# Side-chain substitutions in a minibinder against a Caballeronia periplasmic protein

The target was a periplasmic protein from Caballeronia, or possibly one domain of it.

Target sequence: MKVPVPEPHISTDKQALSFAIDWRGESVTCVVTRGCLEVFFWLPPDADDSRLVSVFRDGFARIEAVARRKLRAQPTSQVRLTEGDFSNG

Starting binder sequence: SIEEIGEEFSKIFKVLSGIQDGLRSAHYKLEKMGLEGSEVYKAVEAMQALLQKIWNIYEVALDEFEELDAQ

This is the structural model for those sequences.
């Protein structure tokens, strides 16, 4: 059963989105930077909140998979995804 | 073998990354030239949208492969 896209929370400075994923039965808090969305998901630099959420939603499968890969390497209850996490294979 | 399949995924990653870099560079250069209304700019944006869908599929497939490998 595929997990629906979580509703992200946009940070006060609008430079990150936070969301929760289920990892091995535990809730893990994830953060993806706006910079990641701009560089790897083609977010326009002047995008409003609605566009930011839309880009996140369209790319969520990739974002979750990268988060799960990072968690497999370094298990934690909080994970921050930065541009380096998307530029390495 | 499992190792051979992992190597093929790594090759695919490099190709997708190369396409992504090319599209990012083309998009930036076209904007600097004021060509946002051109047919080539529209094609670059369409290719970016399609690549996002390919990345979504690729990453899900890789995650599933890694779960199989862990068994």

All structures and changes in binding were predicted by computation, and none was confirmed by measurement.

## The binder's second helix

The first design carried N56L, which lowered predicted affinity relative to the starting sequence. It replaced a small polar amide in helix 2 with a hydrophobic branch. Neither version could be placed reliably on the target, so no contact explained the difference. The starting sequence remained the incumbent, the best design so far and the parent of the next.

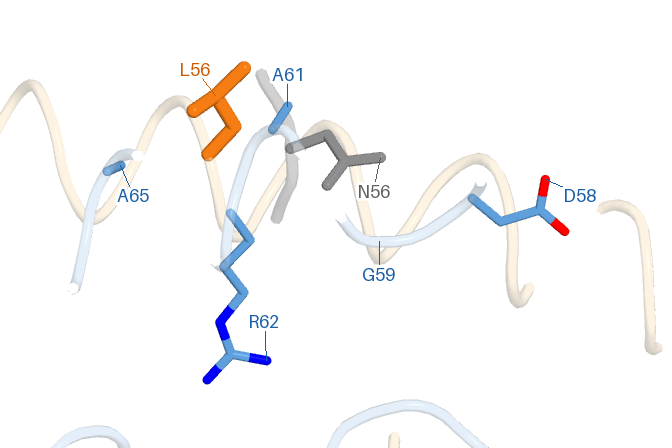
N56L is shown with the old side chain in gray, the new one in orange, and target residues Asp58, Gly59, Ala61, Arg62 and Ala65 in blue. In every panel, a dashed line is a polar contact in that particular model; some don't hold up in repeat predictions, and the text doesn't count them.

With E66D, the binder was expected to grip the target more loosely than the incumbent did. The substitution kept the negative charge but shortened the side chain by one methylene group. Reach may have mattered, although neither model gave a dependable binding geometry. The binder kept Glu66.

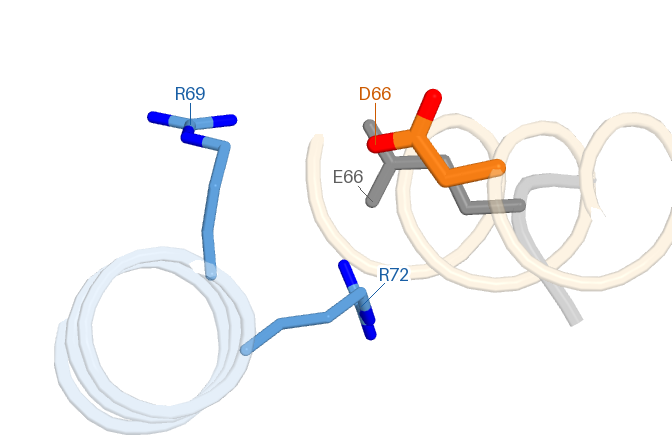
E66D is shown with target residues Arg69 and Arg72.

D63L was a predicted improvement on the incumbent. The binder, previously without a well-defined position, now settled with its Leu63 against target Ala65 and Arg68. Leucine can rest on an alanine methyl group and the aliphatic stem of an arginine, which may have helped in this background. The substitution was carried forward.

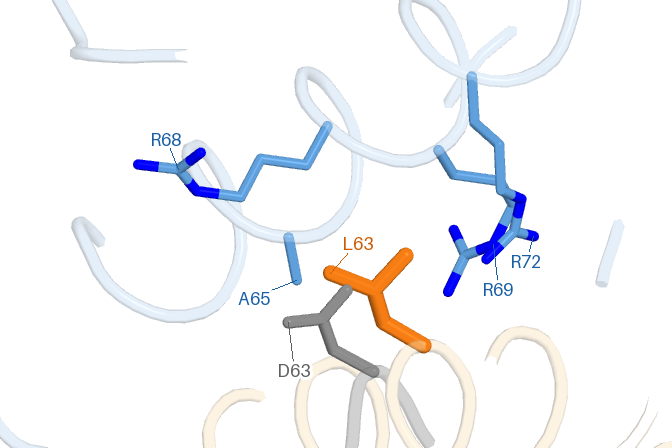
D63L is shown with target residues Ala65, Arg68, Arg69 and Arg72.

For N56V, computed binding went down. In the incumbent, the binder's Asn56 hydrogen-bonded to the backbone of target Asp58 and Arg62 and lay against target Ala61. Valine has no polar side-chain atoms to make such bonds, a likely reason that the complex became uncertain again. Asn56 was retained.

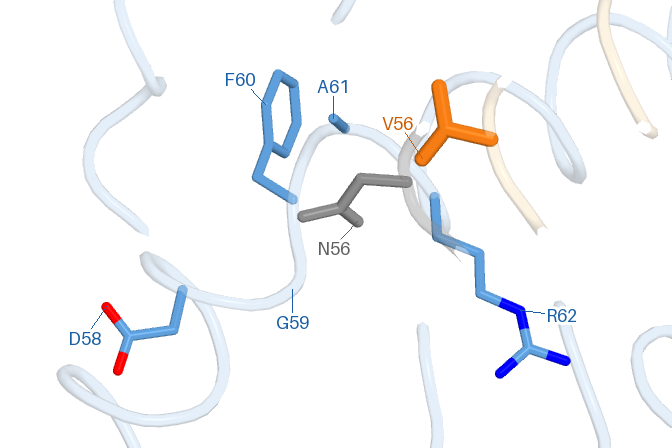
N56V is shown with the target segment from Asp58 to Arg62.

## Helix 1 and the target's aromatic residues

Q20H gave what was predicted to be a much better binder. Gln20, in the binder's first helix, had rested on target Trp42. His20 kept that contact, added packing against target Phe40, and hydrogen-bonded to the backbone of target Val39. Nearby, binder Leu23 came onto Trp42, while binder Arg24 gave up its own hydrogen bond to Val39.

An imidazole ring offers both a flat face and hydrogen-bonding nitrogens, which plausibly suited a patch of aromatic side chains and accessible backbone. This design became the incumbent.

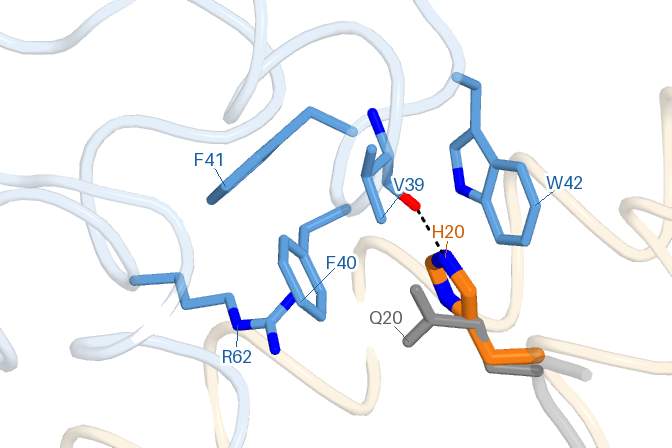
Q20H is shown with target residues Val39, Phe40, Phe41, Trp42 and Arg62.

## Along the target's arginine-bearing helix

Against that baseline, E59D raised predicted affinity. The binder's Glu59 had packed against target Arg62 and Val66 and formed salt bridges with target Arg62 and Arg69. The shorter Asp59 kept only the packing and salt bridge with Arg62 in this model, so the contacts did not account for the gain. One possibility is that aspartate, with fewer rotatable bonds, cost less to hold in place. E59D was carried forward.

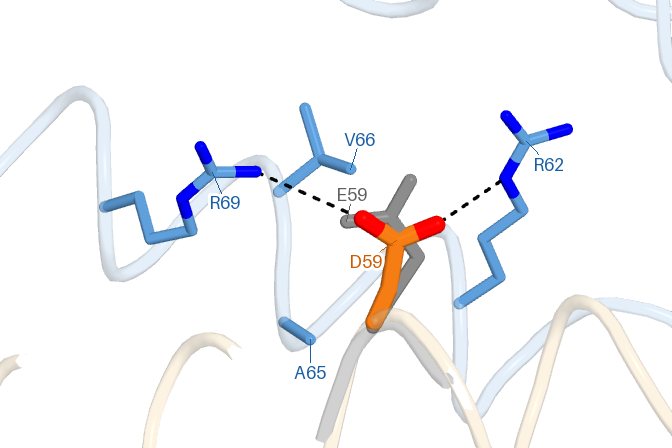
E59D is shown with target residues Arg62, Ala65, Val66 and Arg69.

When N56V was made in this newer background, the binder was expected to hold the target far more loosely than the incumbent did. Binder Asn56 had hydrogen-bonded to the main chain of target Asp58 and Arg62 while touching target Gly59 and Ala61. With valine, no reliable complex emerged. Besides lacking an amide, valine branches at its beta carbon and is less comfortable in a helix, and either property could have contributed. The substitution was discarded.

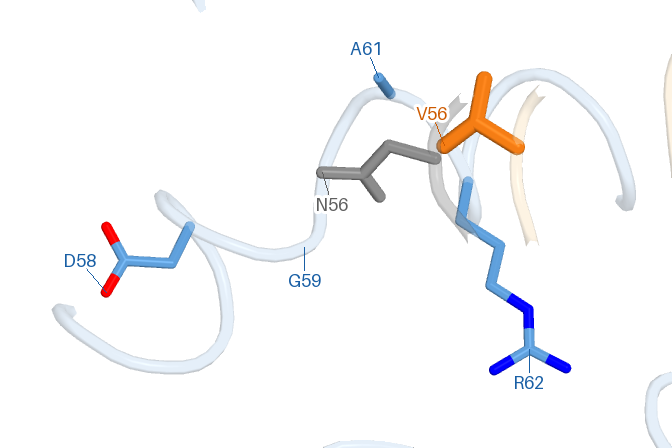
N56V is shown with target residues Asp58, Gly59, Ala61 and Arg62.

I2F + L63D improved on the incumbent in predicted binding. Binder position 2 made no persistent contact with the target as either isoleucine or phenylalanine. Binder Leu63 had lain against target Ala65, Arg68 and Arg69, and Asp63 preserved that packing while adding salt bridges to target Arg68 and Arg72. Elsewhere, binder Glu67 gained a salt bridge to the target's Arg24, and binder Asn56 lost contact with target Gly59.

A carboxylate among arginines offers a natural explanation, but the two substitutions came together, so neither could be credited alone. Leucine had also outranked aspartate in the starting background, and the preference at position 63 may have depended on the surrounding sequence. Both substitutions entered the incumbent.

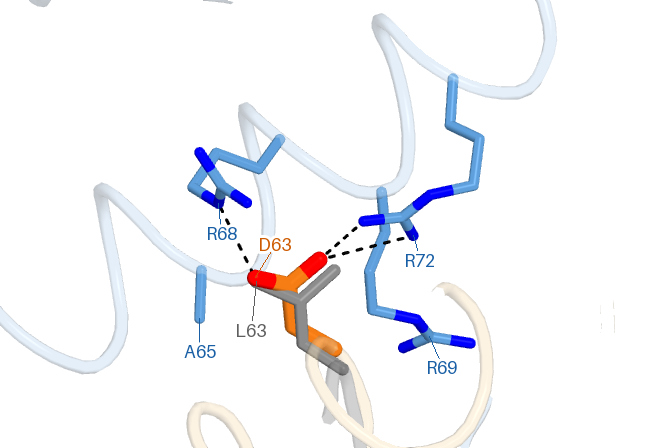
L63D is shown with target residues Ala65, Arg68, Arg69 and Arg72.

For N56L in this background, computed binding fell sharply. Binder Leu56 packed against target Ala61 and Arg62 but could not reproduce the backbone hydrogen bonds of asparagine. The binder's Leu23 and Leu51 also left target Trp42, and its Asp59 lost a salt bridge to target Arg69 that was present in the current incumbent. New packing of binder Arg24 on Trp42 and binder Glu66 on target Arg72 apparently did not compensate. Asn56 stayed.

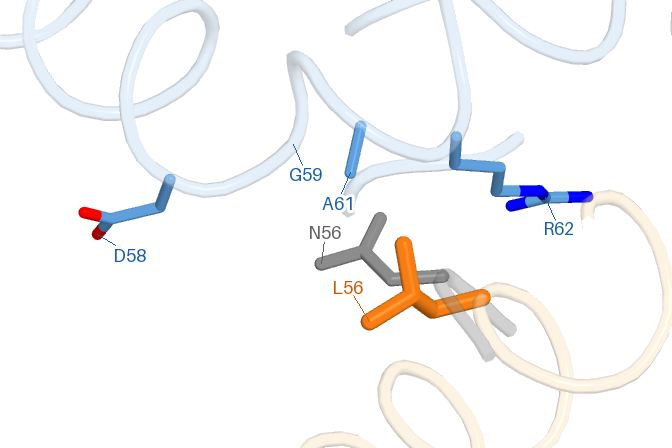
N56L is shown with target residues Asp58, Gly59, Ala61 and Arg62.

## Positions on both binder helices

H20L + V60I was predicted to give a much poorer binder. In the incumbent, binder His20 bonded to the backbone of target Val39 and lay against target Phe40 and Trp42, while binder Val60 touched target Ala61. The variant could not be positioned with confidence. Loss of the histidine's ring and hydrogen bond was a plausible cause, but the extra bulk at position 60 was not tested separately. Neither substitution was kept.

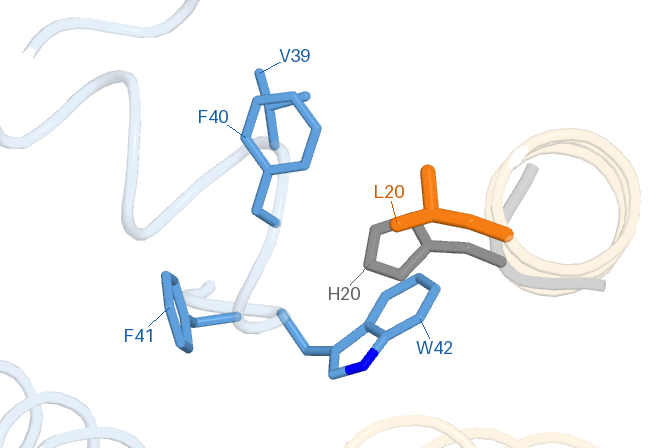
H20L is shown with target residues Val39, Phe40, Phe41 and Trp42.

Relative to the incumbent, D63P greatly lowered predicted affinity. Binder Asp63 had packed along the target helix and paired with its Arg68 and Arg72, whereas the proline variant had no well-defined binding mode. Loss of charge was unlikely to be the whole reason, since uncharged leucine had served at this position. Proline lacks a backbone amide hydrogen and probably distorted helix 2. The design was set aside.

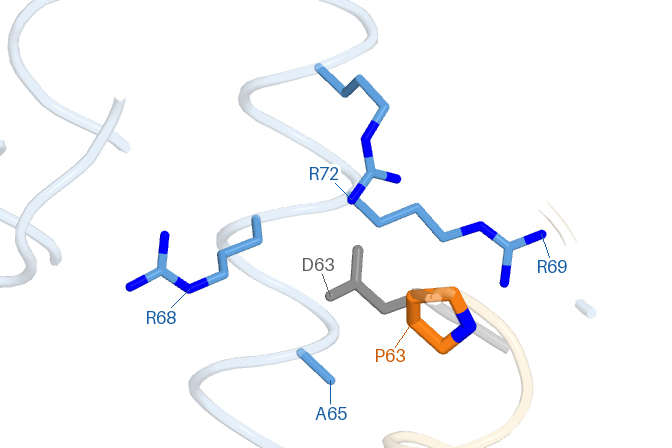
D63P is shown with target residues Ala65, Arg68, Arg69 and Arg72.

Once D59I was made, the modelled grip on the target was far weaker. The incumbent's Asp59 rested against target Arg62 and Val66 and formed salt bridges with target Arg62 and Arg69. With isoleucine, the binder's placement became uncertain. A branched hydrocarbon was presumably a poor substitute for a carboxylate lying between positive charges, and Asp59 was retained.

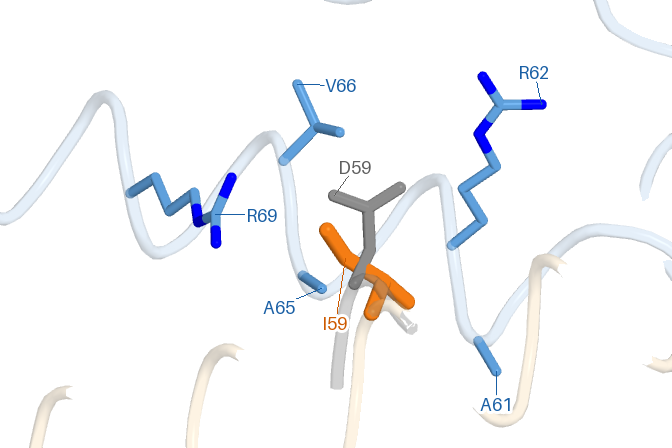
D59I is shown with target residues Ala61, Arg62, Ala65, Val66 and Arg69.

R24L brought essentially no change in predicted binding. The binder's Arg24 had leaned on target Val39, and Leu24 leaned on target Trp42 instead. One packing contact seemed to replace another, which suggested that the positive charge contributed little here. With no clear gain, the incumbent stood.

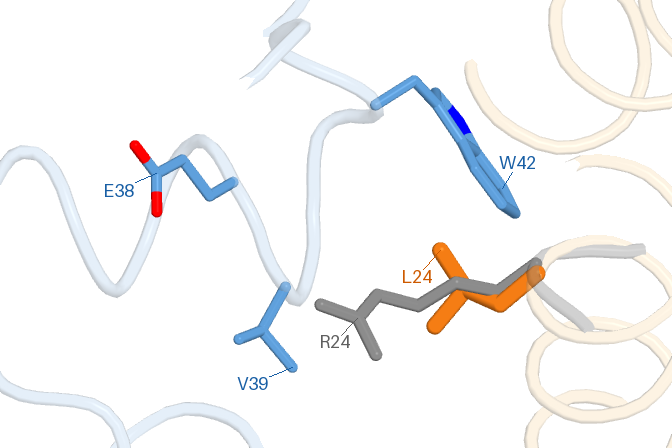
R24L is shown with target residues Glu38, Val39 and Trp42.

For D59Q, computed binding was down. Binder Gln59 packed against target Arg62, Ala65 and Val66, but its neutral amide could not form the salt bridges of aspartate. The binder's Leu62 also lost its packing on target Arg69, as did its Asp63 on Ala65 and Arg69. Together with the glutamate and isoleucine results, this pointed to a preference for a short acid at position 59, with a polar replacement less damaging than a hydrophobic one. D59Q was not adopted.

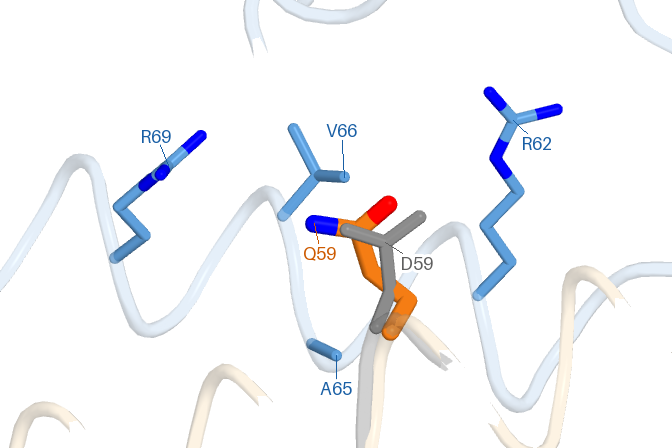
D59Q is shown with target residues Arg62, Ala65, Val66 and Arg69.

## The middle of helix 2

Q52Y + W55E yielded a much worse predicted binder. Binder Gln52 had contacted target Phe41 and Gly59, whereas Tyr52 contacted Phe41 and target Trp42. Binder Glu55 kept the packing that Trp55 had made on target Arg62 and added a salt bridge to it. Other contacts also appeared, including a salt bridge from binder Glu67 to target Arg68.

At Trp42, however, the packing of binder Leu23 and Leu51 disappeared, along with a backbone hydrogen bond from binder Gln48. The tyrosine may have crowded this site, or the broad surface of Trp55 may have been missed, and the paired design could not distinguish the two. Both substitutions were dropped.

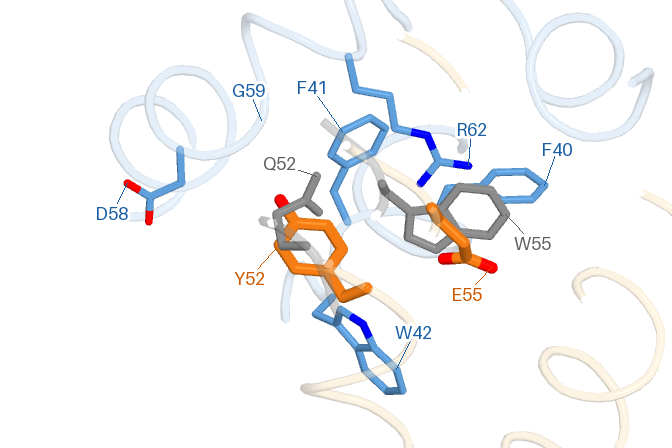
Q52Y + W55E is shown with target residues Phe40, Phe41, Trp42, Asp58, Gly59 and Arg62.

Compared with the incumbent, Q52V + N56Y lowered predicted affinity by a wide margin. Binder Val52 still touched target Phe41 but no longer reached target Gly59. Binder Tyr56 spread over target Ala61, Arg62 and Ala65 without the backbone hydrogen bonds of asparagine. Although binder Asp63 gained a salt bridge to target Arg69, binder Leu23 left target Trp42, and binder Asp59 lost its packing on target Arg62 and Val66. The result agreed with the other replacements of Asn56, though Q52V could have shared the cost. The incumbent was unchanged.

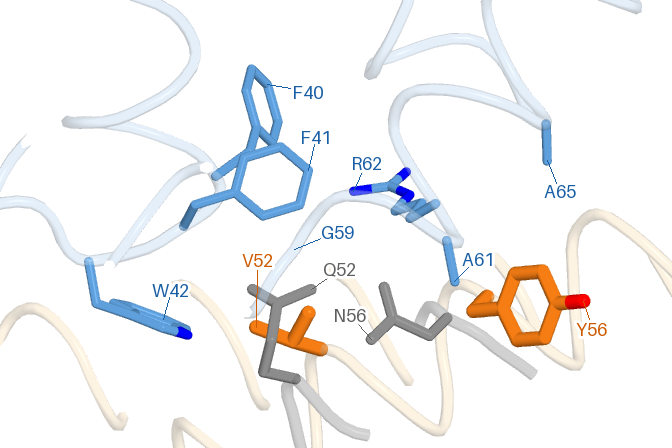
Q52V + N56Y is shown with target residues including Phe41, Trp42, Gly59, Ala61, Arg62 and Ala65.

With N56S, the binder was expected to hold the target less tightly than the incumbent did. Binder Ser56 only grazed target Arg62, and the asparagine's backbone hydrogen bonds and contact with target Ala61 were gone. The surrounding contacts shifted as they had with Leu56, including the departure of binder Leu23 and Leu51 from target Trp42. Serine cost less than leucine in this background, but its hydroxyl probably lacked the reach and bonding pattern of the amide. It was not kept.

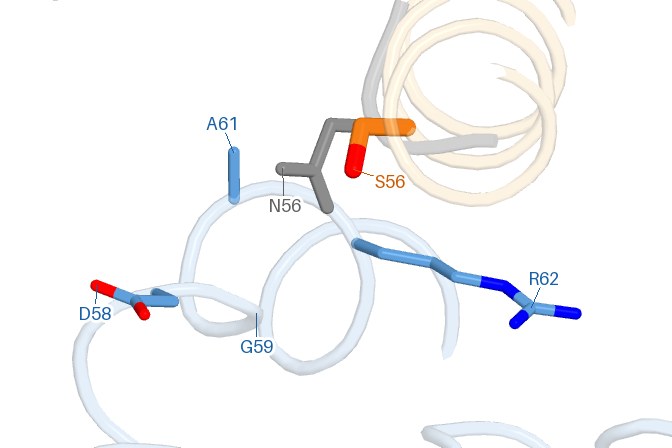
N56S is shown with target residues Asp58, Gly59, Ala61 and Arg62.

Q52E was a large predicted regression from the incumbent. Binder Glu52 stayed against target Phe41 and gained a salt bridge to target Arg62, but lost the glutamine's contact with target Gly59. The binder's Leu23 and Leu51 left target Trp42 and its Asn56 left target Ala61, while its Arg24 and Glu66 gained packing on Trp42 and target Arg72, respectively. Because glutamate and glutamine have nearly the same shape, the new charge or the missing hydrogen-bond donor was the likely cause. Gln52 was retained.

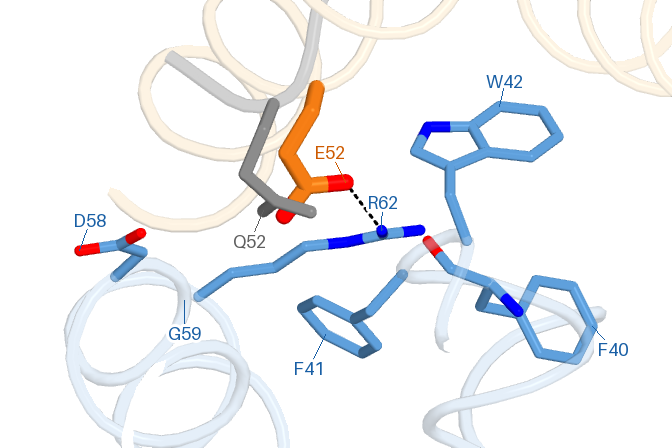
Q52E is shown with target residues Phe40, Phe41, Trp42, Asp58, Gly59 and Arg62.

## The interface as a whole

The best design overall was the incumbent established by I2F + L63D. Since position 63 had returned to aspartate, it differed from the starting sequence by I2F + Q20H + E59D, and its predicted binding was far better.

Final binder sequence: SFEEIGEEFSKIFKVLSGIHDGLRSAHYKLEKMGLEGSEVYKAVEAMQALLQKIWNIYDVALDEFEELDAQ

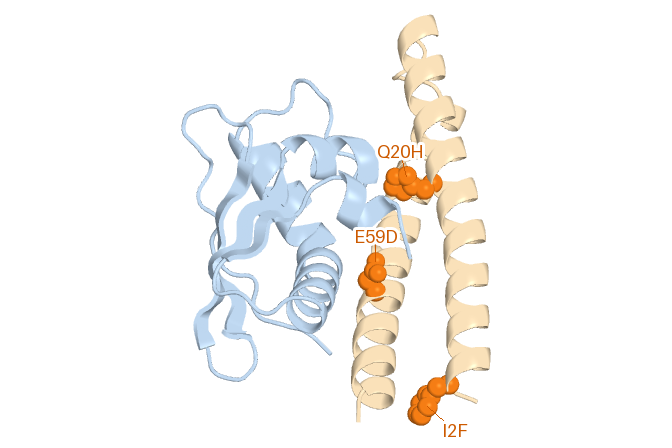
The final complex is shown with the target in pale blue, the binder in pale orange, and the side chains that differ from the start as orange spheres.

At the target's aromatic patch, the predictions favored histidine at binder position 20, where it could bond to the backbone of target Val39 and pack against target Phe40 and Trp42. The binder's Leu23, Gln48 and Leu51 completed the contacts around Trp42, and its neutral Gln52 lay against target Phe41. Binder position 24 accepted either arginine or leucine, while Phe2 had no evident role at the interface.

Along the target's arginine-bearing helix, the predictions favored asparagine at binder position 56, which reached the backbone of target Asp58 and Arg62 and outranked every replacement tried. Beyond it they favored acids facing the target's arginines, with the shorter aspartate at binder position 59 and the longer glutamate at 66, the latter tested only in the starting background. Binder Asp63 and Glu67 extended this acidic face, although leucine was also workable at 63.

The predictions disfavored hydrophobic or undersized side chains at binder position 56, loss of the charge at 59, proline at 63 and glutamate at 52. Several designs gained a salt bridge yet lost packing around target Trp42 and ranked much lower, so the models favored charge pairing that left the aromatic patch and the backbone hydrogen bonds intact.